Biochemist: The target is a U-box domain-containing protein from Emiliania huxleyi, and the binder is an 85-residue minibinder. These are the two sequences we start from.

Target: MLEDEARRGADEASGSAPQGAPQPPEPAAESEVPPELLCPLSFDVMTDPVICASGQTYERSAIEKWFAMGKRTDPMSGSVLESTFLVPNVALRSMCRRYEQKDS

Starting binder: MLKELIEAVKEGKEGDAEAVTEVVEQIIEAVKTKDPELAEVLKEYKDDVKKILKTSAAMKAGKKLLAENPDVSGIDIYYFLDSLD

Co-folded model of the target and the binder:
Amino acid sequence: MLEDEARRGADEASGSAPQGAPQPPEPAAESEVPPELLCPLSFDVMTDPVICASGQTYERSAIEKWFAMGKRTDPMSGSVLESTFLVPNVALRSMCRRYEQKDS
Amino acid sequence: MLKELIEAVKEGKEGDAEAVTEVVEQIIEAVKTKDPELAEVLKEYKDDVKKILKTSAAMKAGKKLLAENPDVSGIDIYYFLDSLD
Repeated sequence: MLEDEARRGADEASGSAPQGAPQPPEPAAESEVPPELLCPLSFDVMTDPVICASGQTYERSAIEKWFAMGKRTDPMSGSVLESTFLVPNVALRSMCRRYEQKDS
Repeated sequence: MLKELIEAVKEGKEGDAEAVTEVVEQIIEAVKTKDPELAEVLKEYKDDVKKILKTSAAMKAGKKLLAENPDVSGIDIYYFLDSLD
């Protein structure tokens, strides 16, 4: 049952603090994330990069949300898209998956 | 001053990580508050802002700042910018 109210440092897991479960502060990430793996819409590493009709690659969930909000444009350029069809970016997906596994 | 921050970033590109962070902060504030003064600047500089947001410095700052502001997502930023036309 020993849960941690994970905070910065060991401030307040008092009472039932589990042994061997330190609560380190979340240090500033020093890992280098290739910019090509970052989605400009989610600001995070992509897990399912897709190419939209404009040729721009985005995270699938991010661009799908954009379309769900009623937009039919490329978020970066503002260009009207001829369709909302998305094509998986297989090469980039492979790189994202390797980065994700390596970071573990 | 958002306008001056955007111009400073344009001159230095990615070299002004502090300025880029402040630009992203102001964008998030504009999304949260719908401040008309911030919105006017973002409308005028929309293309420049989108270019800044593509930089690794802005994505890194945005990731941190969006974690601190869970009511705003990256999509909300772009939706807000697109609505300014």

How does the starting design sit?

Structural biologist: A structure prediction model produced both the poses and the binding outcomes we discuss, so nothing here is a laboratory measurement. In the starting pose, the binder's helices 3, 4 and 5 face the target. Helix 5 does much of the work: Ile75 and Tyr78 rest on the target's Leu41, Tyr79 lies against Trp66, Met69 and Lys71, and Asp82 forms a salt bridge with Lys71. On helix 4, Met59 covers the target's Leu38 and Pro40, Leu66 covers Phe43, and Lys63 pairs with Asp44. On helix 3, Lys50 hydrogen-bonds to the backbone of Pro75, and Lys54 sits against Met76.

Biochemist: The first round has two substitutions, Lys54 to Arg and Asp82 to Asn. What happens?

Structural biologist: The variant is much less likely to bind, by the model, so the starting design remains the running best. The prediction doesn't settle on a reliable pose, so the new contacts can't be read. Asn82 is neutral and cannot keep the salt bridge with the target's Lys71, which may contribute, but the round doesn't separate it from Arg54.

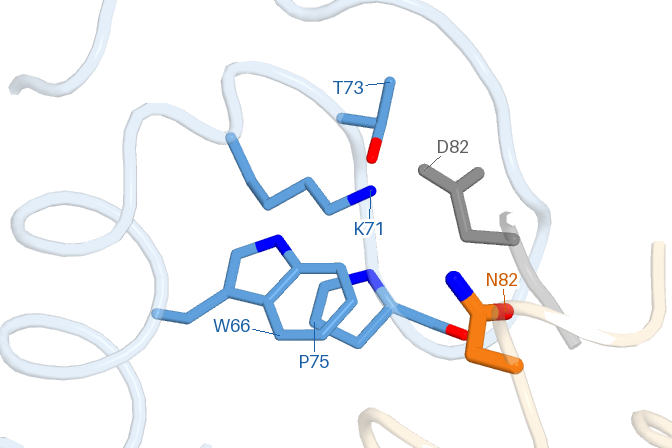
Close-up of Asp82 to Asn, with the old side chain in gray, the new one in orange and the target's Trp66, Lys71, Thr73 and Pro75 in blue. These views use one predicted model apiece and draw its polar contacts as dashes; a bond that most other predictions lack is treated as absent in the text.

Biochemist: Next come Leu53 to Gln on helix 3, Ala58 to Lys on helix 4 and Tyr79 to Asp on helix 5. Does the trio help or hurt?

Structural biologist: It is a poorer predicted binder, and the running best stands. The binder moves to a different pose, in which none of the three new residues keeps a steady contact with the target. Before, Leu53 and Ala58 only grazed Phe43, while Tyr79 lay on Trp66, Met69 and Lys71. Losing that broad aromatic surface is a plausible part of the drop, though the three changes came together.

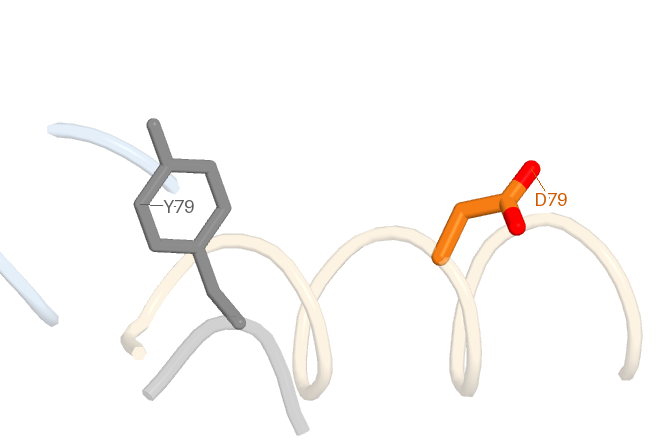
Close-up of Tyr79 to Asp, with the old binder laid onto the new pose and no target residue close enough to be drawn.

Biochemist: Now Lys50 to Arg on helix 3, together with Lys60 to Tyr on helix 4. What does the model say?

Structural biologist: Computed binding goes up, and both substitutions carry forward. Arg50 keeps the hydrogen bond to the backbone of the target's Pro75 and also reaches Ser77. Lys60 had no steady partner, whereas Tyr60 lies on Glu32, Val33 and Leu38 and hydrogen-bonds to the backbone of Val33. Lys63 loses its packing on Asp44. A tyrosine can offer both an aromatic face and a polar hydroxyl, which probably suits this stretch, but Arg50 may share in the gain.

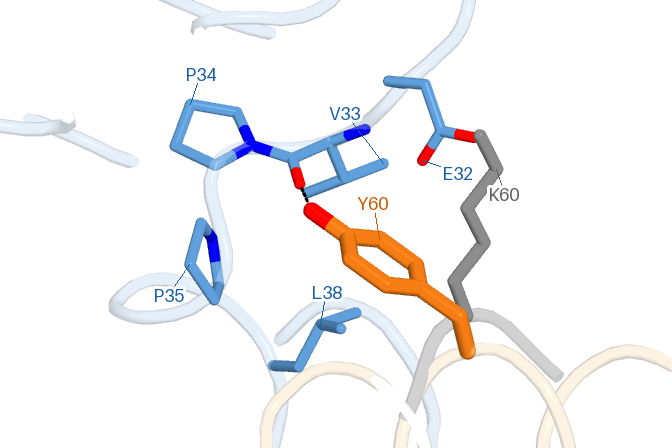
Close-up of Lys60 to Tyr beside the target's Glu32, Val33, Pro34, Pro35 and Leu38.

Biochemist: The next pair is conservative: Lys63 to Arg on helix 4 and Ile75 to Val on helix 5. Does either matter?

Structural biologist: Together they make a stronger expected binder, and both are kept. Arg63 holds the salt bridge with the target's Asp44 and the packing on Phe43. Val75 stays on Leu41, Ala62 and Lys65, trades Met69 for Trp66, and shows a backbone-to-backbone hydrogen bond with Leu41. Nearby, Lys54 now bonds to the backbone of Met76, while Ser73 and Asp76 both engage Lys65. The smaller valine may simply fit better here, though this pair can't prove it.

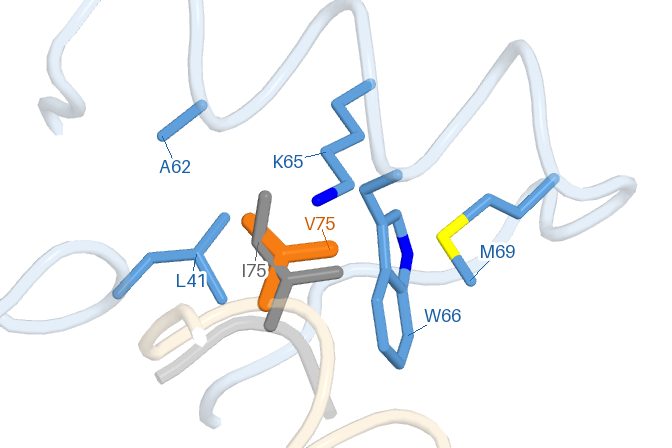
Close-up of Ile75 to Val beside the target's Leu41, Ala62, Lys65, Trp66 and Met69.

Biochemist: Three substitutions follow: Ala19 to Ile on helix 2, Lys54 to Gly on helix 3 and Gly62 to Ala on helix 4. How do they fare?

Structural biologist: The variant is superior by the score and becomes the running best, with all three changes. The contacts are mixed. Gly54 gives up the hydrogen bond to the backbone of Met76, and Ser73 and Asp76 lose their links to Lys65. In return, Ala62 packs on Phe43, Arg50 packs on Met76 and Ser77, and Tyr78 bonds to the backbone of Pro40. Ile19 touches nothing on the target. Ala62's added methyl group, next to an aromatic ring, is one likely contributor.

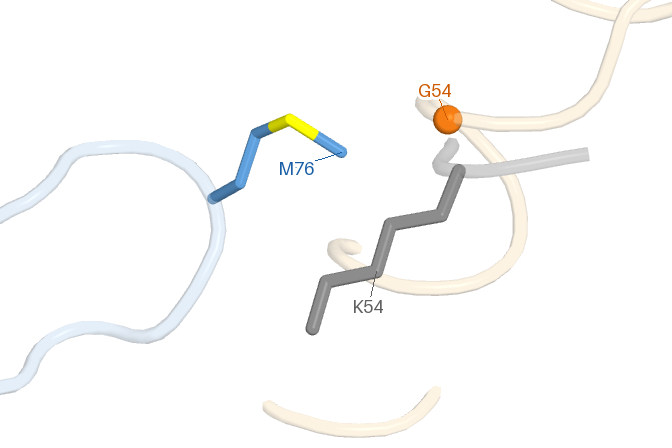
Close-up of Lys54 to Gly beside the target's Met76.

Biochemist: What about Leu66 to Glu on helix 4, Ser73 to Tyr in the loop before helix 5, and Ser83 to Glu on helix 5?

Structural biologist: Computed binding goes down sharply, and none of them is kept. Leu66 had packed on the target's Phe43; Glu66 only skims Ser42 and Phe43, and Leu53 loses its hold on Phe43 too. Tyr73 makes no more of Lys65 than the serine did. Glu83 turns a hydrogen bond with Lys71 into a salt bridge, and Asp76 regains one with Lys65, yet these don't rescue the design. A charged group facing an aromatic ring is the likeliest fault, although the round doesn't isolate it.

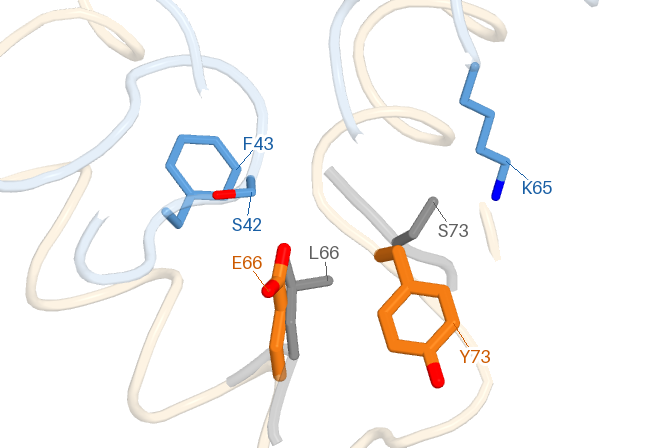
Close-up of Leu66 to Glu and Ser73 to Tyr beside the target's Ser42, Phe43 and Lys65.

Biochemist: Then Ser73 to Gln, Tyr78 to Glu and Asp82 to Glu. The last keeps its charge. Is that enough?

Structural biologist: No, the trio is far less likely to bind, by the model, and the running best holds. There is no dependable pose to inspect. What was at stake is clear, though: Tyr78 packs on Leu41, Phe43, Trp66 and Pro75 and bonds to the backbone of Pro40. Glutamate puts a charge where that mostly apolar contact was, which probably costs a good deal, but the other two changes are not cleared.

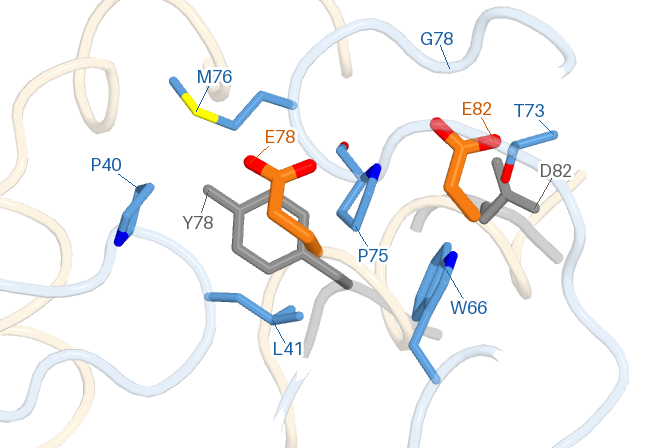
Close-up of Tyr78 to Glu and Asp82 to Glu, with the variant laid onto the earlier design's pose near the target's Pro40, Leu41, Trp66, Thr73, Pro75, Met76 and Gly78.

Biochemist: Next are Met1 to Pro at the start of the chain and Lys64 to Arg on helix 4. Any effect?

Structural biologist: Yes, it is a better predicted binder, and both go forward. Pro1, like Met1, has no steady contact with the target. Lys64 had none either, but Arg64 packs on the target's Glu30 and forms a salt bridge with it. That pairing of opposite charges is the one visible gain, so it is a reasonable, unproven explanation.

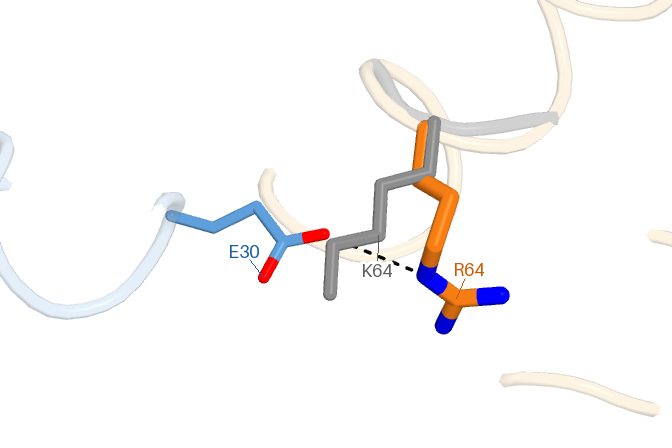
Close-up of Lys64 to Arg beside the target's Glu30.

Biochemist: Now Arg50 to Met, and Val75 back to Ile. Does the original isoleucine still serve?

Structural biologist: Not in this pairing: the variant is a much weaker expected binder, and Arg50 and Val75 stay. Met50 only brushes the segment from Pro75 to Gly78 and loses the hydrogen bond to the backbone of Pro75, which its side chain cannot make in the same way. Ile75 still covers Leu41, Ala62 and Lys65 but swaps Trp66 for Met69. The lost polar contact at position 50 probably hurts, and the isoleucine may add to it.

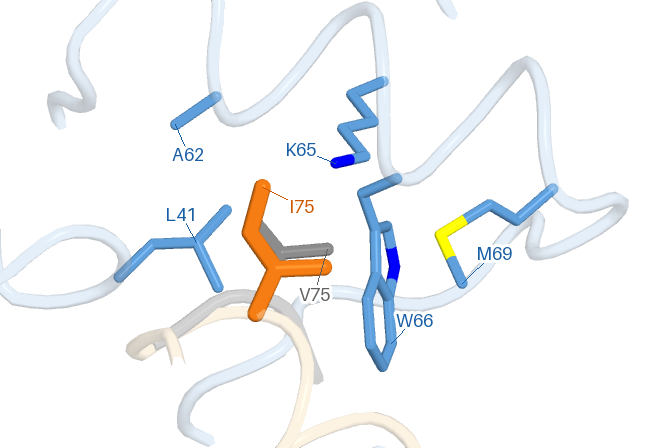
Close-up of Val75 to Ile beside the target's Leu41, Ala62, Lys65, Trp66 and Met69.

Biochemist: Position 50 comes up again: Arg50 to Ser, with Ala62 to Ser and Arg64 to Gln. What now?

Structural biologist: The result is inferior by the score, so all three are dropped. Ser50 barely reaches Met76, and the bond to the backbone of Pro75 is gone. Gln64 has no steady contact in place of the salt bridge with Glu30. Ser62 still packs on Phe43, so the contacts show little loss there. Serine is probably too short for position 50, but the shares can't be divided.

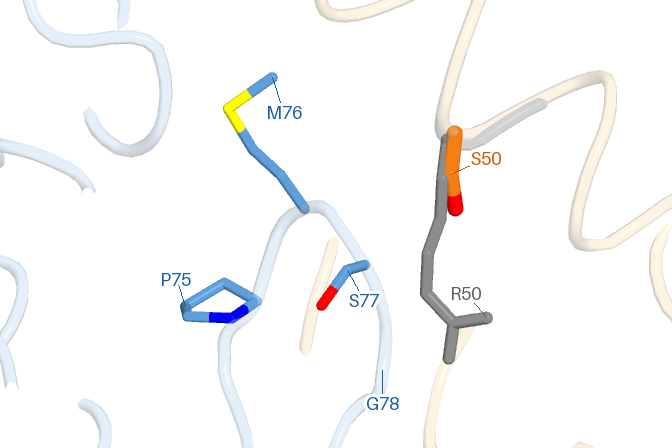
Close-up of Arg50 to Ser beside the target's Pro75, Met76, Ser77 and Gly78.

Biochemist: Two larger side chains come next on helix 5: Val75 to Leu and Tyr78 to Trp. Does more surface pay?

Structural biologist: Not here: the pair is less likely to bind, by the model, and is set aside. Locally the contacts look as good or broader. Leu75 adds Met69, while Trp78 adds Met76 and keeps the bond to the backbone of Pro40. Elsewhere, Arg64 loses Glu30. Extra bulk may strain the fit, but the contacts don't clearly explain the drop.

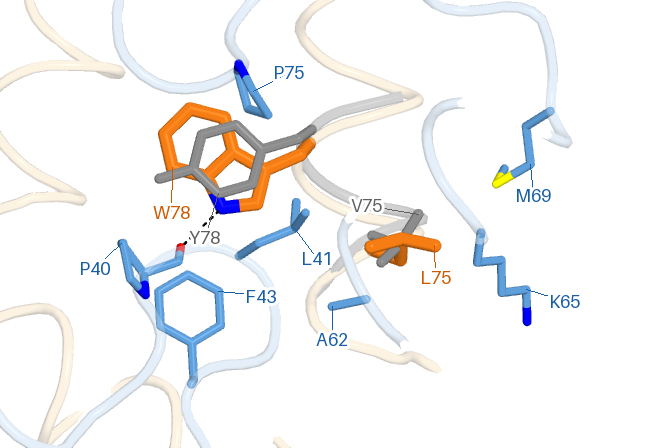
Close-up of Tyr78 to Trp and Val75 to Leu beside the target's Pro40, Leu41, Phe43, Ala62, Lys65, Met69 and Pro75.

Biochemist: And Ser73 to Asn, Val75 to Tyr and Tyr79 to Lys together?

Structural biologist: Computed binding falls heavily, and the running best is unchanged. Tyr75 gains Met69 and a hydrogen bond to the backbone of Ala62, and Lys79 still lies along Trp66, Met69 and Lys71. Asn73 loses even the faint touch on Lys65. Arg64 lets go of Glu30, and Asp82 no longer packs on Lys71. Lys79 also brings a positive charge close to the target's Lys71, a likely penalty, but the contacts alone don't account for so large a fall.

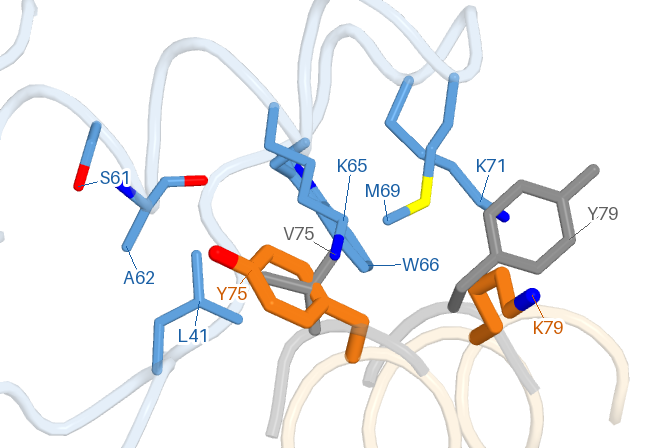
Close-up of Val75 to Tyr and Tyr79 to Lys beside the target's Leu41, Ser61, Ala62, Lys65, Trp66, Met69 and Lys71.

Biochemist: On helix 4, the next round tries Tyr60 to His and Arg63 to Tyr. Is that an improvement?

Structural biologist: It is a poorer predicted binder, and neither is adopted. His60 keeps the bond to the backbone of Val33 and still packs on Leu38. Tyr63 spreads over Val33, Leu38, Phe43, Asp44 and Val45, well beyond what Arg63 covered. Arg64 finds a salt bridge with Glu32, but Arg50 loses its bond to the backbone of Pro75 and its packing on Met76. That distant loss may outweigh the local gains.

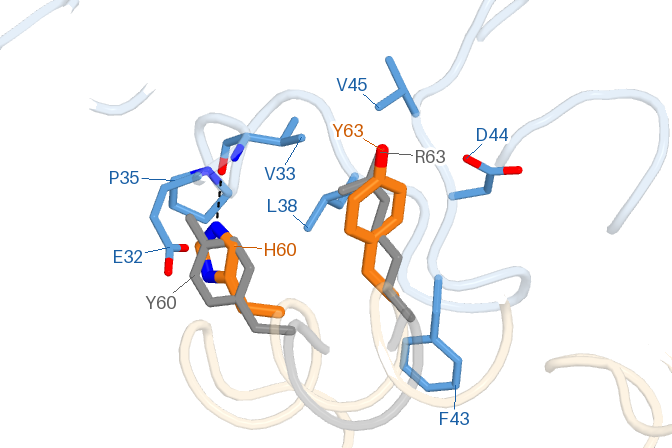
Close-up of Tyr60 to His and Arg63 to Tyr beside the target's Glu32, Val33, Pro35, Leu38, Phe43, Asp44 and Val45.

Biochemist: Then three positions that don't touch the target: Asp71 to Glu, Phe80 to Tyr and Asp85 to Gln. Can they matter?

Structural biologist: By the model they do: the variant is a stronger expected binder, and all three carry forward. None gains a target contact. Val75 again shows its backbone-to-backbone hydrogen bond with Leu41, while Arg64 loses its packing on Glu30. The contacts don't really explain the improvement.

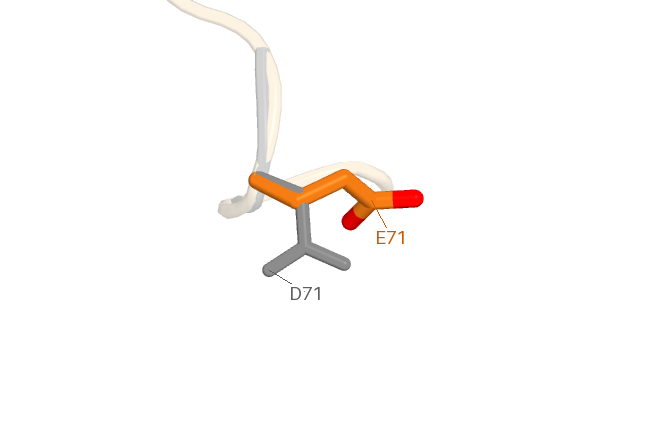
Close-up of Asp71 to Glu, with no target residue close enough to be drawn.

Biochemist: Next, Ser73 to Pro with Asp82 to Glu. What is the outcome?

Structural biologist: This one is far inferior by the score, and the running best stays. The pose is too uncertain to read. Asp82 had packed on Trp66 and Lys71, with a salt bridge to Lys71 and a hydrogen bond to Thr73. Glutamate keeps the charge but is longer, so it may not fit the same space; Pro73 could equally be at fault.

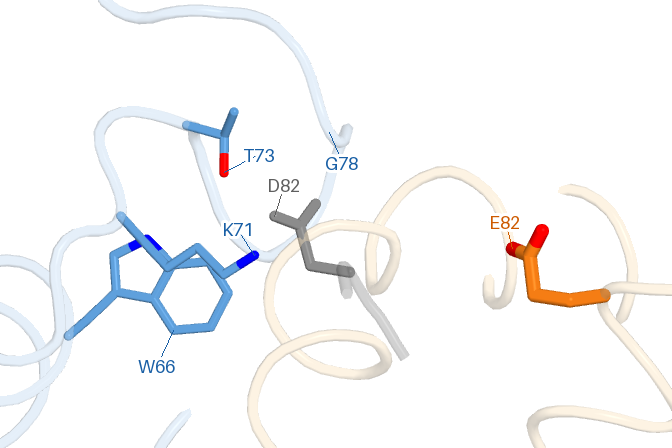
Close-up of Asp82 to Glu, with the variant laid onto the earlier design's pose near the target's Trp66, Lys71, Thr73 and Gly78.

Biochemist: And with Ser73 to Val instead, again alongside Asp82 to Glu?

Structural biologist: The computed binding is again much lower, and neither change is kept. Once more no trustworthy pose emerges. Glu82 is common to both rounds, which makes its extra length a suspect, but position 73 changed each time as well, so the evidence stays indirect.

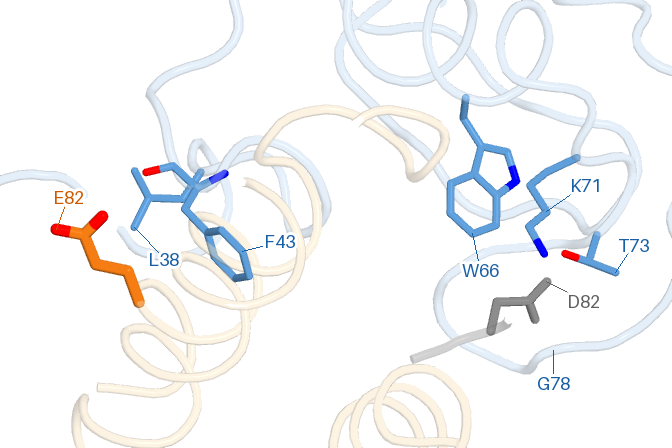
Close-up of Asp82 to Glu, with the variant laid onto the earlier design's pose near the target's Leu38, Phe43, Trp66, Lys71, Thr73 and Gly78.

Biochemist: So which design comes out on top?

Structural biologist: The running best after the Asp71, Phe80 and Asp85 substitutions, which is a far better predicted binder than the start.

Best design: PLKELIEAVKEGKEGDAEIVTEVVEQIIEAVKTKDPELAEVLKEYKDDVRKILGTSAAMYAARRLLAENPEVSGVDIYYYLDSLQ

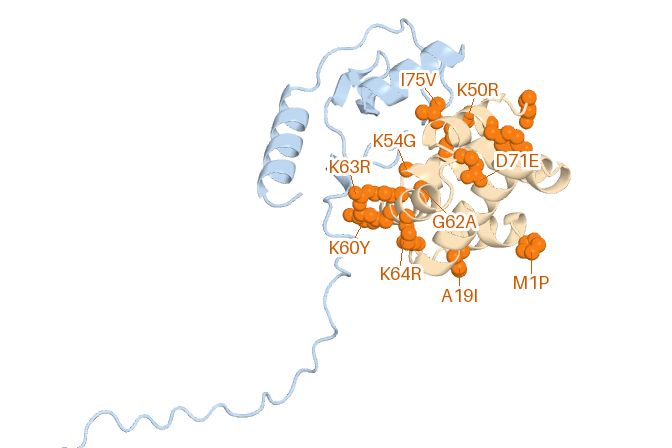
The whole final complex, with the target in pale blue, the binder in pale orange and the side chains that differ from the start as orange spheres.

Biochemist: What does this target want from a binder?

Structural biologist: The predictions favor an apolar core with polar contacts around it. Leu53, Met59, Ala62 and Leu66 gather around the target's Phe43, and a charge at position 66 looks risky. Val75 sits on Leu41, Ala62, Lys65 and Trp66; every round that replaced it with Ile, Leu or Tyr scored lower, always with other changes present. Tyr78 suits the patch from Pro40 to Pro75, and neither Glu nor Trp improves on it. An aromatic at position 79 is favored over Asp or Lys.

Around that core, position 50 favors a long side chain able to bond to the backbone of Pro75; Met and Ser both accompany losses. Tyr60 reaches the backbone of Val33, and Arg63 can pair with Asp44. Asp82 meets Lys71 and Thr73, and every round with Asn or Glu there does much worse, though never alone. Ser83 also bonds to Lys71. Serine at position 73 is best left in place, with the same doubt. Arg64 arrives with a gain, but its contact with Glu30 comes and goes and is absent from the final interface, so it deserves less weight.